Design review of a nanobody against a Clostridium nucleotide pyrophosphohydrolase

The target is a nucleotide pyrophosphohydrolase from Clostridium, with this sequence: MSEKIEALRTALEYIPKLKKGIKDIYESYESGEYEKGAEIITEASDGFQWIINLIALTKDVLKEELDESELTEKFSEVIEAMENEDYILVGDLFQYEVYPIIENYENVISKSLLN

The binder is a 126-residue nanobody (VHH), which starts as: QVQLVESGGGLVQPGGSLRLSCAASGFSSFIRPIMSMGWFRQAPGQGLEAVAAIRLSDGRTYYADSVKGRFTISRDNSKNTLYLQMNSLRAEDTAVYYCAAKMGPGGYSPEDFDYWGQGTLVTVSS

A model of the two together, with the target as the first chain:
Amino acid sequence: MSEKIEALRTALEYIPKLKKGIKDIYESYESGEYEKGAEIITEASDGFQWIINLIALTKDVLKEELDESELTEKFSEVIEAMENEDYILVGDLFQYEVYPIIENYENVISKSLLN
Amino acid sequence: QVQLVESGGGLVQPGGSLRLSCAASGFSSFIRPIMSMGWFRQAPGQGLEAVAAIRLSDGRTYYADSVKGRFTISRDNSKNTLYLQMNSLRAEDTAVYYCAAKMGPGGYSPEDFDYWGQGTLVTVSS
Repeated sequence: MSEKIEALRTALEYIPKLKKGIKDIYESYESGEYEKGAEIITEASDGFQWIINLIALTKDVLKEELDESELTEKFSEVIEAMENEDYILVGDLFQYEVYPIIENYENVISKSLLN
Repeated sequence: QVQLVESGGGLVQPGGSLRLSCAASGFSSFIRPIMSMGWFRQAPGQGLEAVAAIRLSDGRTYYADSVKGRFTISRDNSKNTLYLQMNSLRAEDTAVYYCAAKMGPGGYSPEDFDYWGQGTLVTVSS
């Protein structure tokens, strides 16, 4: 129990960095800096995997149900878009689909750590 | 508790070599998702300078221009230890060297790193 709470507190420290990374990815793809954007995606992917695992392993502590598969599915769509060199879709997936999912996770985690 | 403990500092002549080690403990992939580890240094009267960093997932490295070709960062996965091999040392390499670790994406500025060691002094002098 205390390890789960500690991990959720870490997530609240981490998610703002991840959200900035998502915005930087979108801006990189909007400006045609695809190599820069892909590098940020690579570093962020470890963080997405950690968040997915965290949500799955802390469901008994969270005050609202979260579906970590929602993020997994979007990351799979991102990989396909990158493989197809659909750069507009890559950026749009991050800005308009991944970012709101991460914000929802952040909100539920924050509520769950309130008394 | 997360701890980073540096060792291997000391006095060395110009042109010499030194290997720094950083023993990491208290990290957990479940509790603290560490993305990168690195070395920073602070010379007397100077700010912190990024020296080298390594991304844990794939081993990609970063080096400051002032140390490229002379310093090599590496990690021993089995010992949870970060290394800095410093060759062709110069007087301007004299500094306290800090091991650091960061969560999540970001640059290699000191404010991007979340955990810090206490430092080990390297003096390059005749």

Residues are numbered sequentially along each chain, not by an antibody scheme. The site is largely helical, mixing nonpolar target residues (Ala7, Trp50, Leu54, Leu57) with charged ones (Glu6, Lys17, Glu43, Asp46). Of the nanobody's three binding loops, CDR1 initially lies against the target's N-terminal helix and Trp50, CDR2 reaches target Glu39 and Asp46, and CDR3 meets target Tyr14, Lys17 and Glu43. All structures and changes in binding described here are predictions, not measurements.

Variant 1. Binder arginine 32, a CDR1 residue that forms a salt bridge with target Glu6, is mutated to histidine. The calculation favors this over the starting design, making it the current lead. His32 has no stable partner, but binder Ile31 gains contact with target Ala7, and binder Pro33 with target Tyr14. The shorter side chain may let its neighbors settle closer.

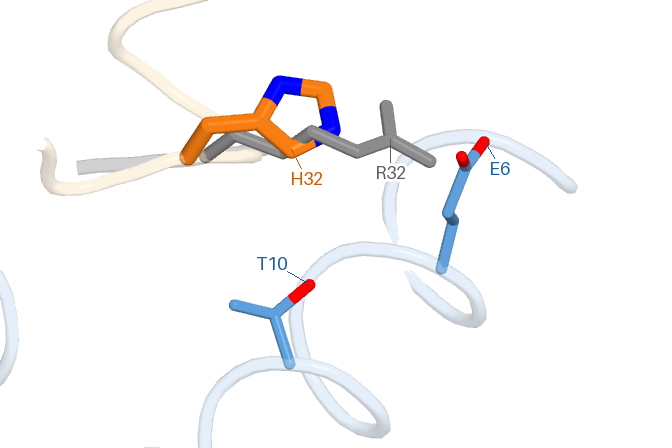
Arginine 32 to histidine near target Glu6 and Thr10, with the old side chain gray, the new one orange and target residues blue. In every panel, a dashed line is a polar contact in that particular model; the text counts only contacts that most of the models share.

Variant 2. In CDR3, proline 105 to lysine replaces a ring resting against target Leu18 and Glu43. It underperforms badly in silico and is dropped. Lys105 pairs with target Asp24 and lies along Ile40 and Glu43, but binder Ser57 and Lys102 lose their bonds to target Asp46 and Glu43, respectively. Accommodating the long side chain probably costs more than its salt bridge returns.

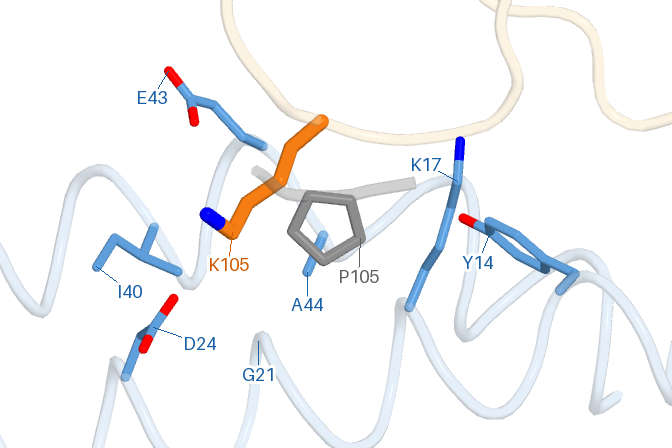
Proline 105 to lysine, with target residues including Asp24, Ile40 and Glu43.

Variant 3. Two CDR3 mutations come together, glycine 104 to asparagine and phenylalanine 113 to tryptophan. The glycine grazes target Tyr14 and Glu43, while the phenylalanine has no lasting target contact. Predicted binding is essentially unchanged, so the current lead stays. Asn104 makes a backbone hydrogen bond to target Tyr14, and binder Ile34 and Met103 gain contacts, but binder Ser29 and Phe30 lose some. The gains and losses may cancel.

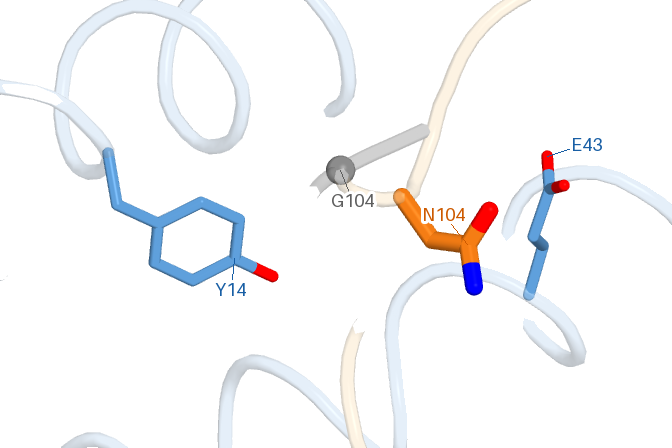
Glycine 104 to asparagine beside target Tyr14 and Glu43.

Variant 4. Also in CDR3, glycine 106 to alanine is paired with phenylalanine 113 to valine. Only the glycine reaches the target, brushing Glu43. The pair is disfavored by the calculation and is not kept. Ala106 remains marginal and Val113 finds no partner, while binder Arg60 loses its salt bridge to target Glu39 and binder Met103 leaves target Thr10. An indirect effect on loop shape is plausible, from either mutation.

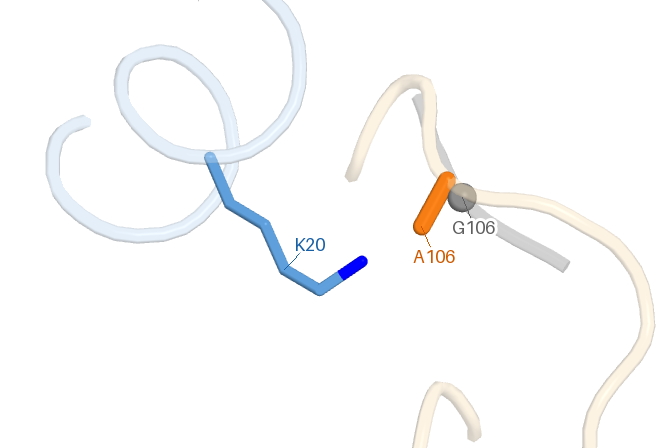
Glycine 106 to alanine, shown with target Lys20.

Variant 5. This variant changes proline 33 to alanine in CDR1 and arginine 55 to asparagine in CDR2. The proline sits against target Thr10, Tyr14 and Trp50, and the arginine just reaches target Glu39. The combination is predicted to weaken binding and is set aside. The nanobody docks differently, with the Ala33 backbone bonded to target Asn53 and Asn55 unengaged. Losing proline's rigidity may contribute, though its effect is not isolated.

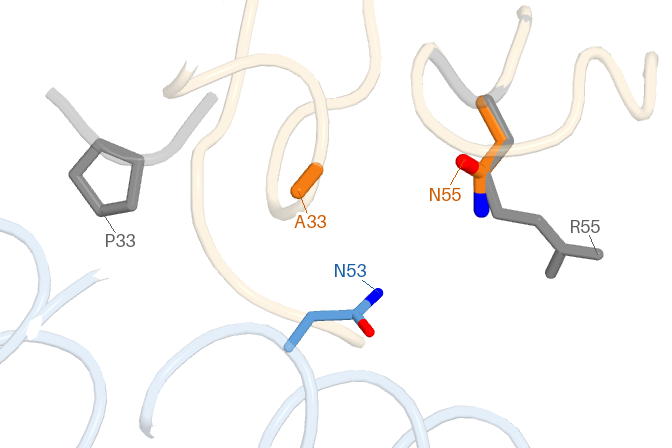
Proline 33 to alanine and arginine 55 to asparagine, with target Asn53 and the old binder overlaid on the new pose.

Variant 6. CDR1 receives isoleucine 31 to histidine and proline 33 to tyrosine. The isoleucine touches target Glu3, Glu6 and Ala7 and bonds through its backbone to Thr10, while the proline meets target Thr10, Tyr14 and Trp50. The calculation strongly disfavors the pair, and the current lead stands. No reliable binding arrangement emerges, so new contacts cannot be assigned. Two aromatic rings may be too bulky for this stretch.

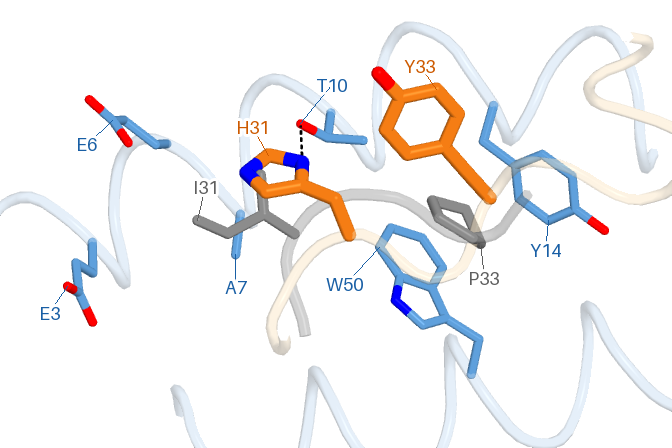
Isoleucine 31 to histidine and proline 33 to tyrosine, with target residues including Glu6, Thr10, Tyr14 and Trp50.

Variant 7. The only mutation is phenylalanine 30 to alanine in CDR1. The phenylalanine nestles among target Glu3, Lys4, Ala7, Leu54 and Leu57, with a backbone hydrogen bond to Trp50. Alanine underperforms in silico and is discarded. It only skims target Glu3, Ala7 and Trp50, and the salt bridge from binder Lys102 to target Glu43 disappears. A methyl group probably cannot cover the nonpolar surface that the ring buries.

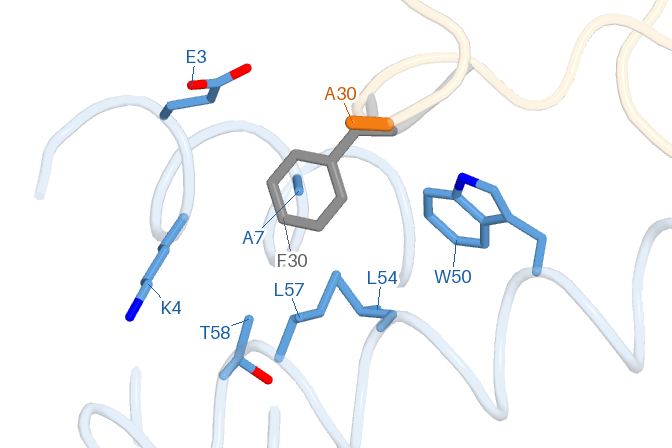
Phenylalanine 30 to alanine among target residues including Ala7, Trp50, Leu54 and Leu57.

Variant 8. Arginine 55 to leucine alters a CDR2 residue in faint contact with target Glu39. Binding is predicted to weaken, so arginine stays. Leu55 does not engage the target, and binder Lys102 again loses its salt bridge to target Glu43. A positive charge near these acidic residues may help even without a close pairing.

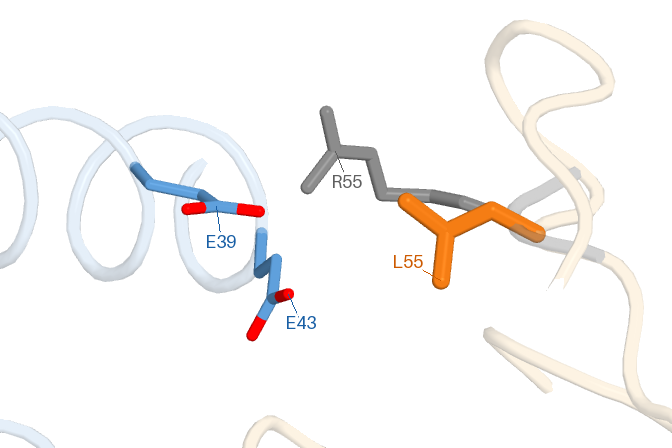
Arginine 55 to leucine, shown with target Glu39 and Glu43.

Variant 9. Proline 33 to asparagine in CDR1 accompanies aspartate 114 to asparagine in CDR3. The proline contacts target Thr10, Tyr14 and Trp50, and the aspartate forms a salt bridge with target Lys17. The calculation disfavors the variant, and neither mutation is kept. In an altered pose, the Asn33 backbone bonds to target Asn53 and Asn114 has no stable partner. Losing the ring, the charge or both could explain the shift.

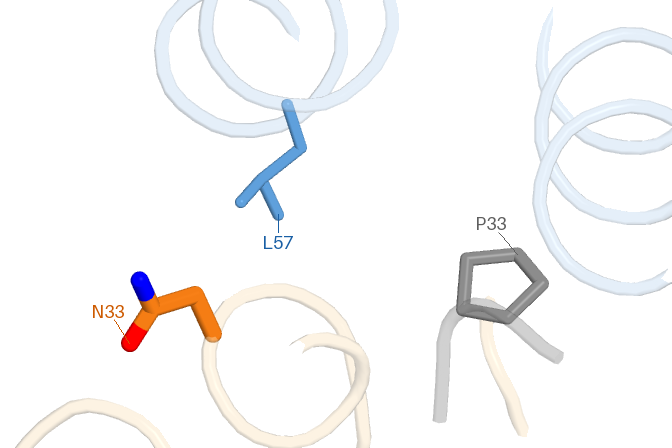
Proline 33 to asparagine, with target Leu57 and the old binder overlaid on the new pose.

Variant 10. Isoleucine 31 to threonine in CDR1 is combined with serine 57 to arginine in CDR2. The isoleucine lies against target Glu3, Glu6 and Ala7, and the serine hydrogen-bonds to target Asp46. This variant outperforms the current lead in silico and replaces it. Thr31 retains the glutamate contacts and the backbone bond to target Thr10, while Arg57 forms a salt bridge with target Asp46. Binder His32 now touches target Glu6 and Thr10, although binder Arg60 releases target Glu39. Both new side chains plausibly suit their acidic surroundings, but their contributions cannot be separated.

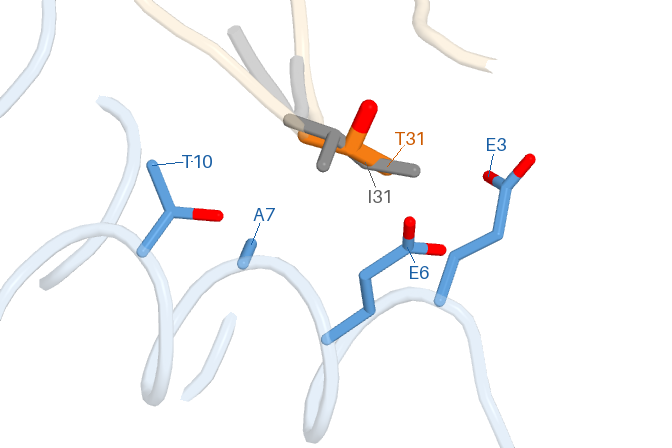
Isoleucine 31 to threonine beside target Glu3, Glu6, Ala7 and Thr10.

Variant 11. The mutations are phenylalanine 30 to tryptophan in CDR1 and arginine 60 to lysine in CDR2. The phenylalanine occupies the patch around target Ala7, Leu54 and Leu57, while the arginine now lacks a stable partner. Predicted binding weakens, and both are dropped. Trp30 adds a hydrogen bond to target Glu3 but loses target Leu54, and Lys60 stays unengaged. The larger ring may fit less well, though a cost from lysine cannot be excluded.

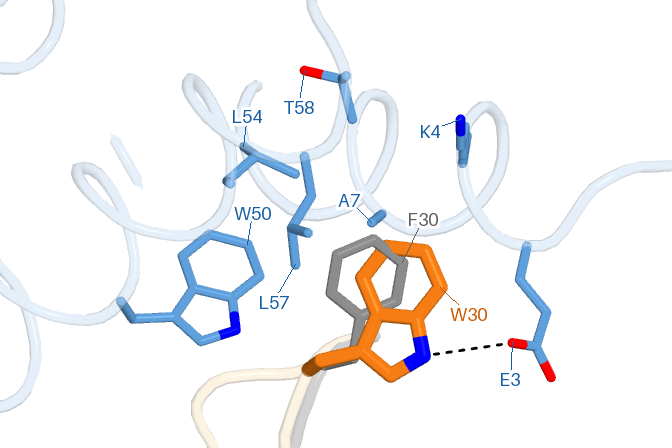
Phenylalanine 30 to tryptophan among target residues including Glu3, Trp50, Leu54 and Leu57.

Variant 12. Arginine 57 to tyrosine in CDR2 joins aspartate 114 to arginine in CDR3. The original residues form salt bridges with target Asp46 and Lys17, respectively. The result is heavily disfavored by the calculation and goes no further. The nanobody adopts another pose, with Tyr57 against target Gln49 and Arg114 paired with target Glu6 and Glu13. The original charge pairs probably help position the loops, and the new ones do not appear to compensate.

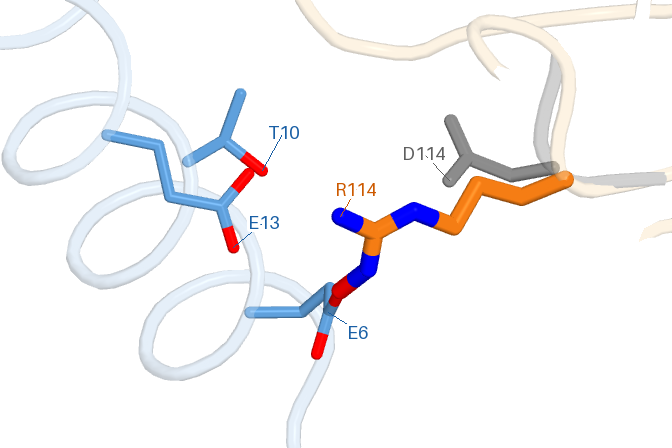
Aspartate 114 to arginine, with target Glu6, Thr10 and Glu13 and the old binder overlaid on the new pose.

Variant 13. Within CDR1, phenylalanine 30 to asparagine comes with threonine 31 to isoleucine, a return to the starting residue. The phenylalanine reaches target Leu54 and Leu57, and the threonine rests on target Glu3 and Glu6. Binding is predicted to weaken greatly, leaving the current lead in place. Asn30 makes only glancing contacts, Ile31 keeps threonine's partners, and binder His32 and Tyr115 lose target contacts. A small polar residue on the nonpolar patch is a likely cause, although the reversion may add to it.

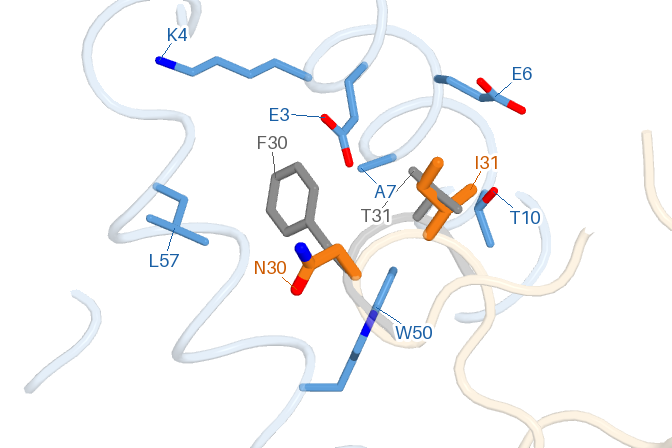
Phenylalanine 30 to asparagine and threonine 31 to isoleucine, with target residues including Glu3, Glu6, Ala7 and Trp50.

Variant 14. Serine 29 to valine in CDR1 is paired with proline 105 to asparagine in CDR3. The serine backbone bonds to target Trp50, and the proline now touches target Glu43 and Ala44. The pair is predicted to strengthen binding and becomes the current lead. Val29 keeps the same backbone bond. Asn105 hydrogen-bonds to target Tyr14 and Lys17, including the lysine's backbone, and fits against Lys17, Leu18 and Ala44. This polar network is a plausible source of the gain, but neither mutation is tested alone.

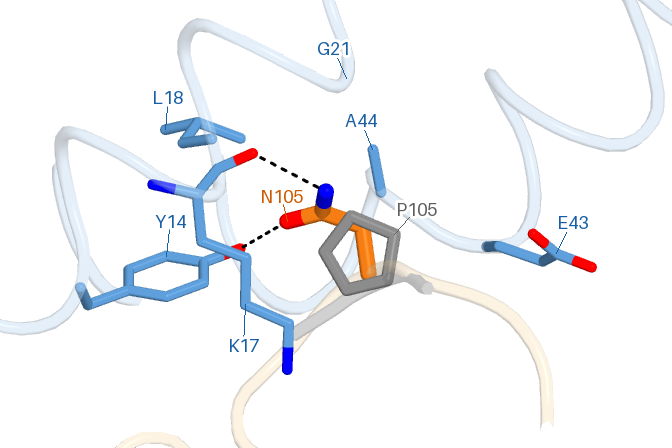
Proline 105 to asparagine among target residues including Tyr14, Lys17, Leu18 and Ala44.

Variant 15. Proline 33 to alanine in CDR1 is combined with arginine 55 to glutamine in CDR2. Here the proline lies against target Tyr14 and Trp50, and the arginine has no persistent contact. The variant underperforms in silico and is not adopted. Ala33 keeps both aromatic partners, and Gln55 is unengaged. Despite some added contacts elsewhere, hydrogen bonds are lost from binder Phe30, Met103 and Asn105 to target Trp50, Lys17 and Tyr14, respectively. A looser CDR1, the missing charge or both may be responsible.

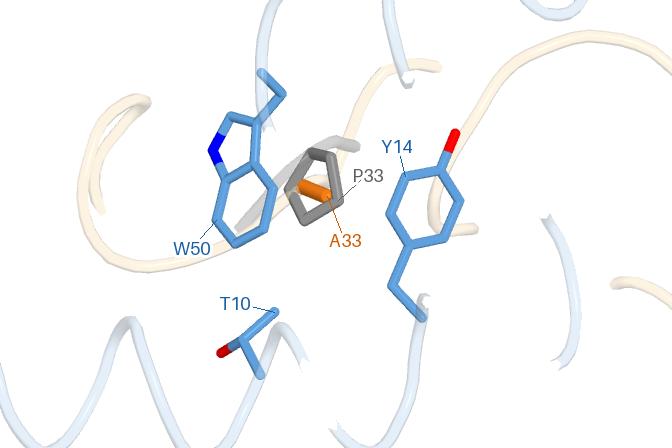
Proline 33 to alanine beside target Thr10, Tyr14 and Trp50.

The best design overall is variant 14, which the calculation strongly favors over the start. It carries serine 29 to valine, isoleucine 31 to threonine, arginine 32 to histidine, serine 57 to arginine and proline 105 to asparagine, and its interface is predicted with confidence.

Its sequence is: QVQLVESGGGLVQPGGSLRLSCAASGFSVFTHPIMSMGWFRQAPGQGLEAVAAIRLRDGRTYYADSVKGRFTISRDNSKNTLYLQMNSLRAEDTAVYYCAAKMGNGGYSPEDFDYWGQGTLVTVSS

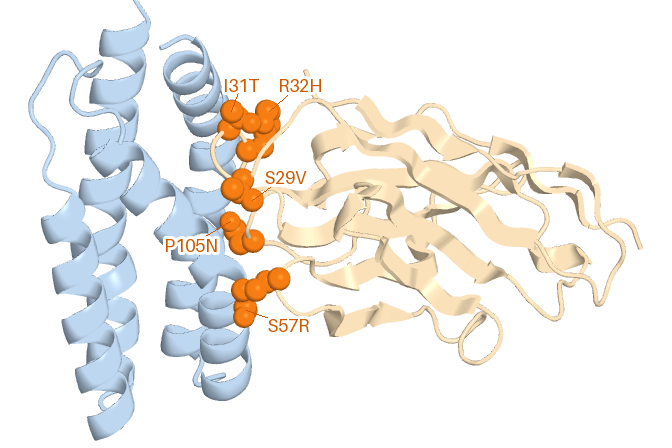
The final complex, with the target pale blue, the binder pale orange and side chains that differ from the start as orange spheres.

The predictions favor a CDR1 with phenylalanine at 30, covering target Ala7, Leu54 and Leu57, and proline at 33, against target Tyr14 and Trp50. Histidine is preferred to arginine at 32, the only gain traced to a single mutation. Binder Val29 and Thr31 supply backbone bonds to target Trp50 and Thr10, though the value of each side chain is not isolated.

In the other loops, the favored design matches charges, with binder Arg57 facing target Asp46 and binder Asp114 facing target Lys17. It also places a compact hydrogen-bonding residue, asparagine, at binder position 105 beside target Tyr14 and Lys17, supported by binder Met103. The predictions argue against a small residue at binder position 30, lysine at 105 and a neutral replacement for Arg55. On the evidence of paired mutations only, they also discourage tryptophan at 30, replacing Pro33 and removing or reversing the charge at 114.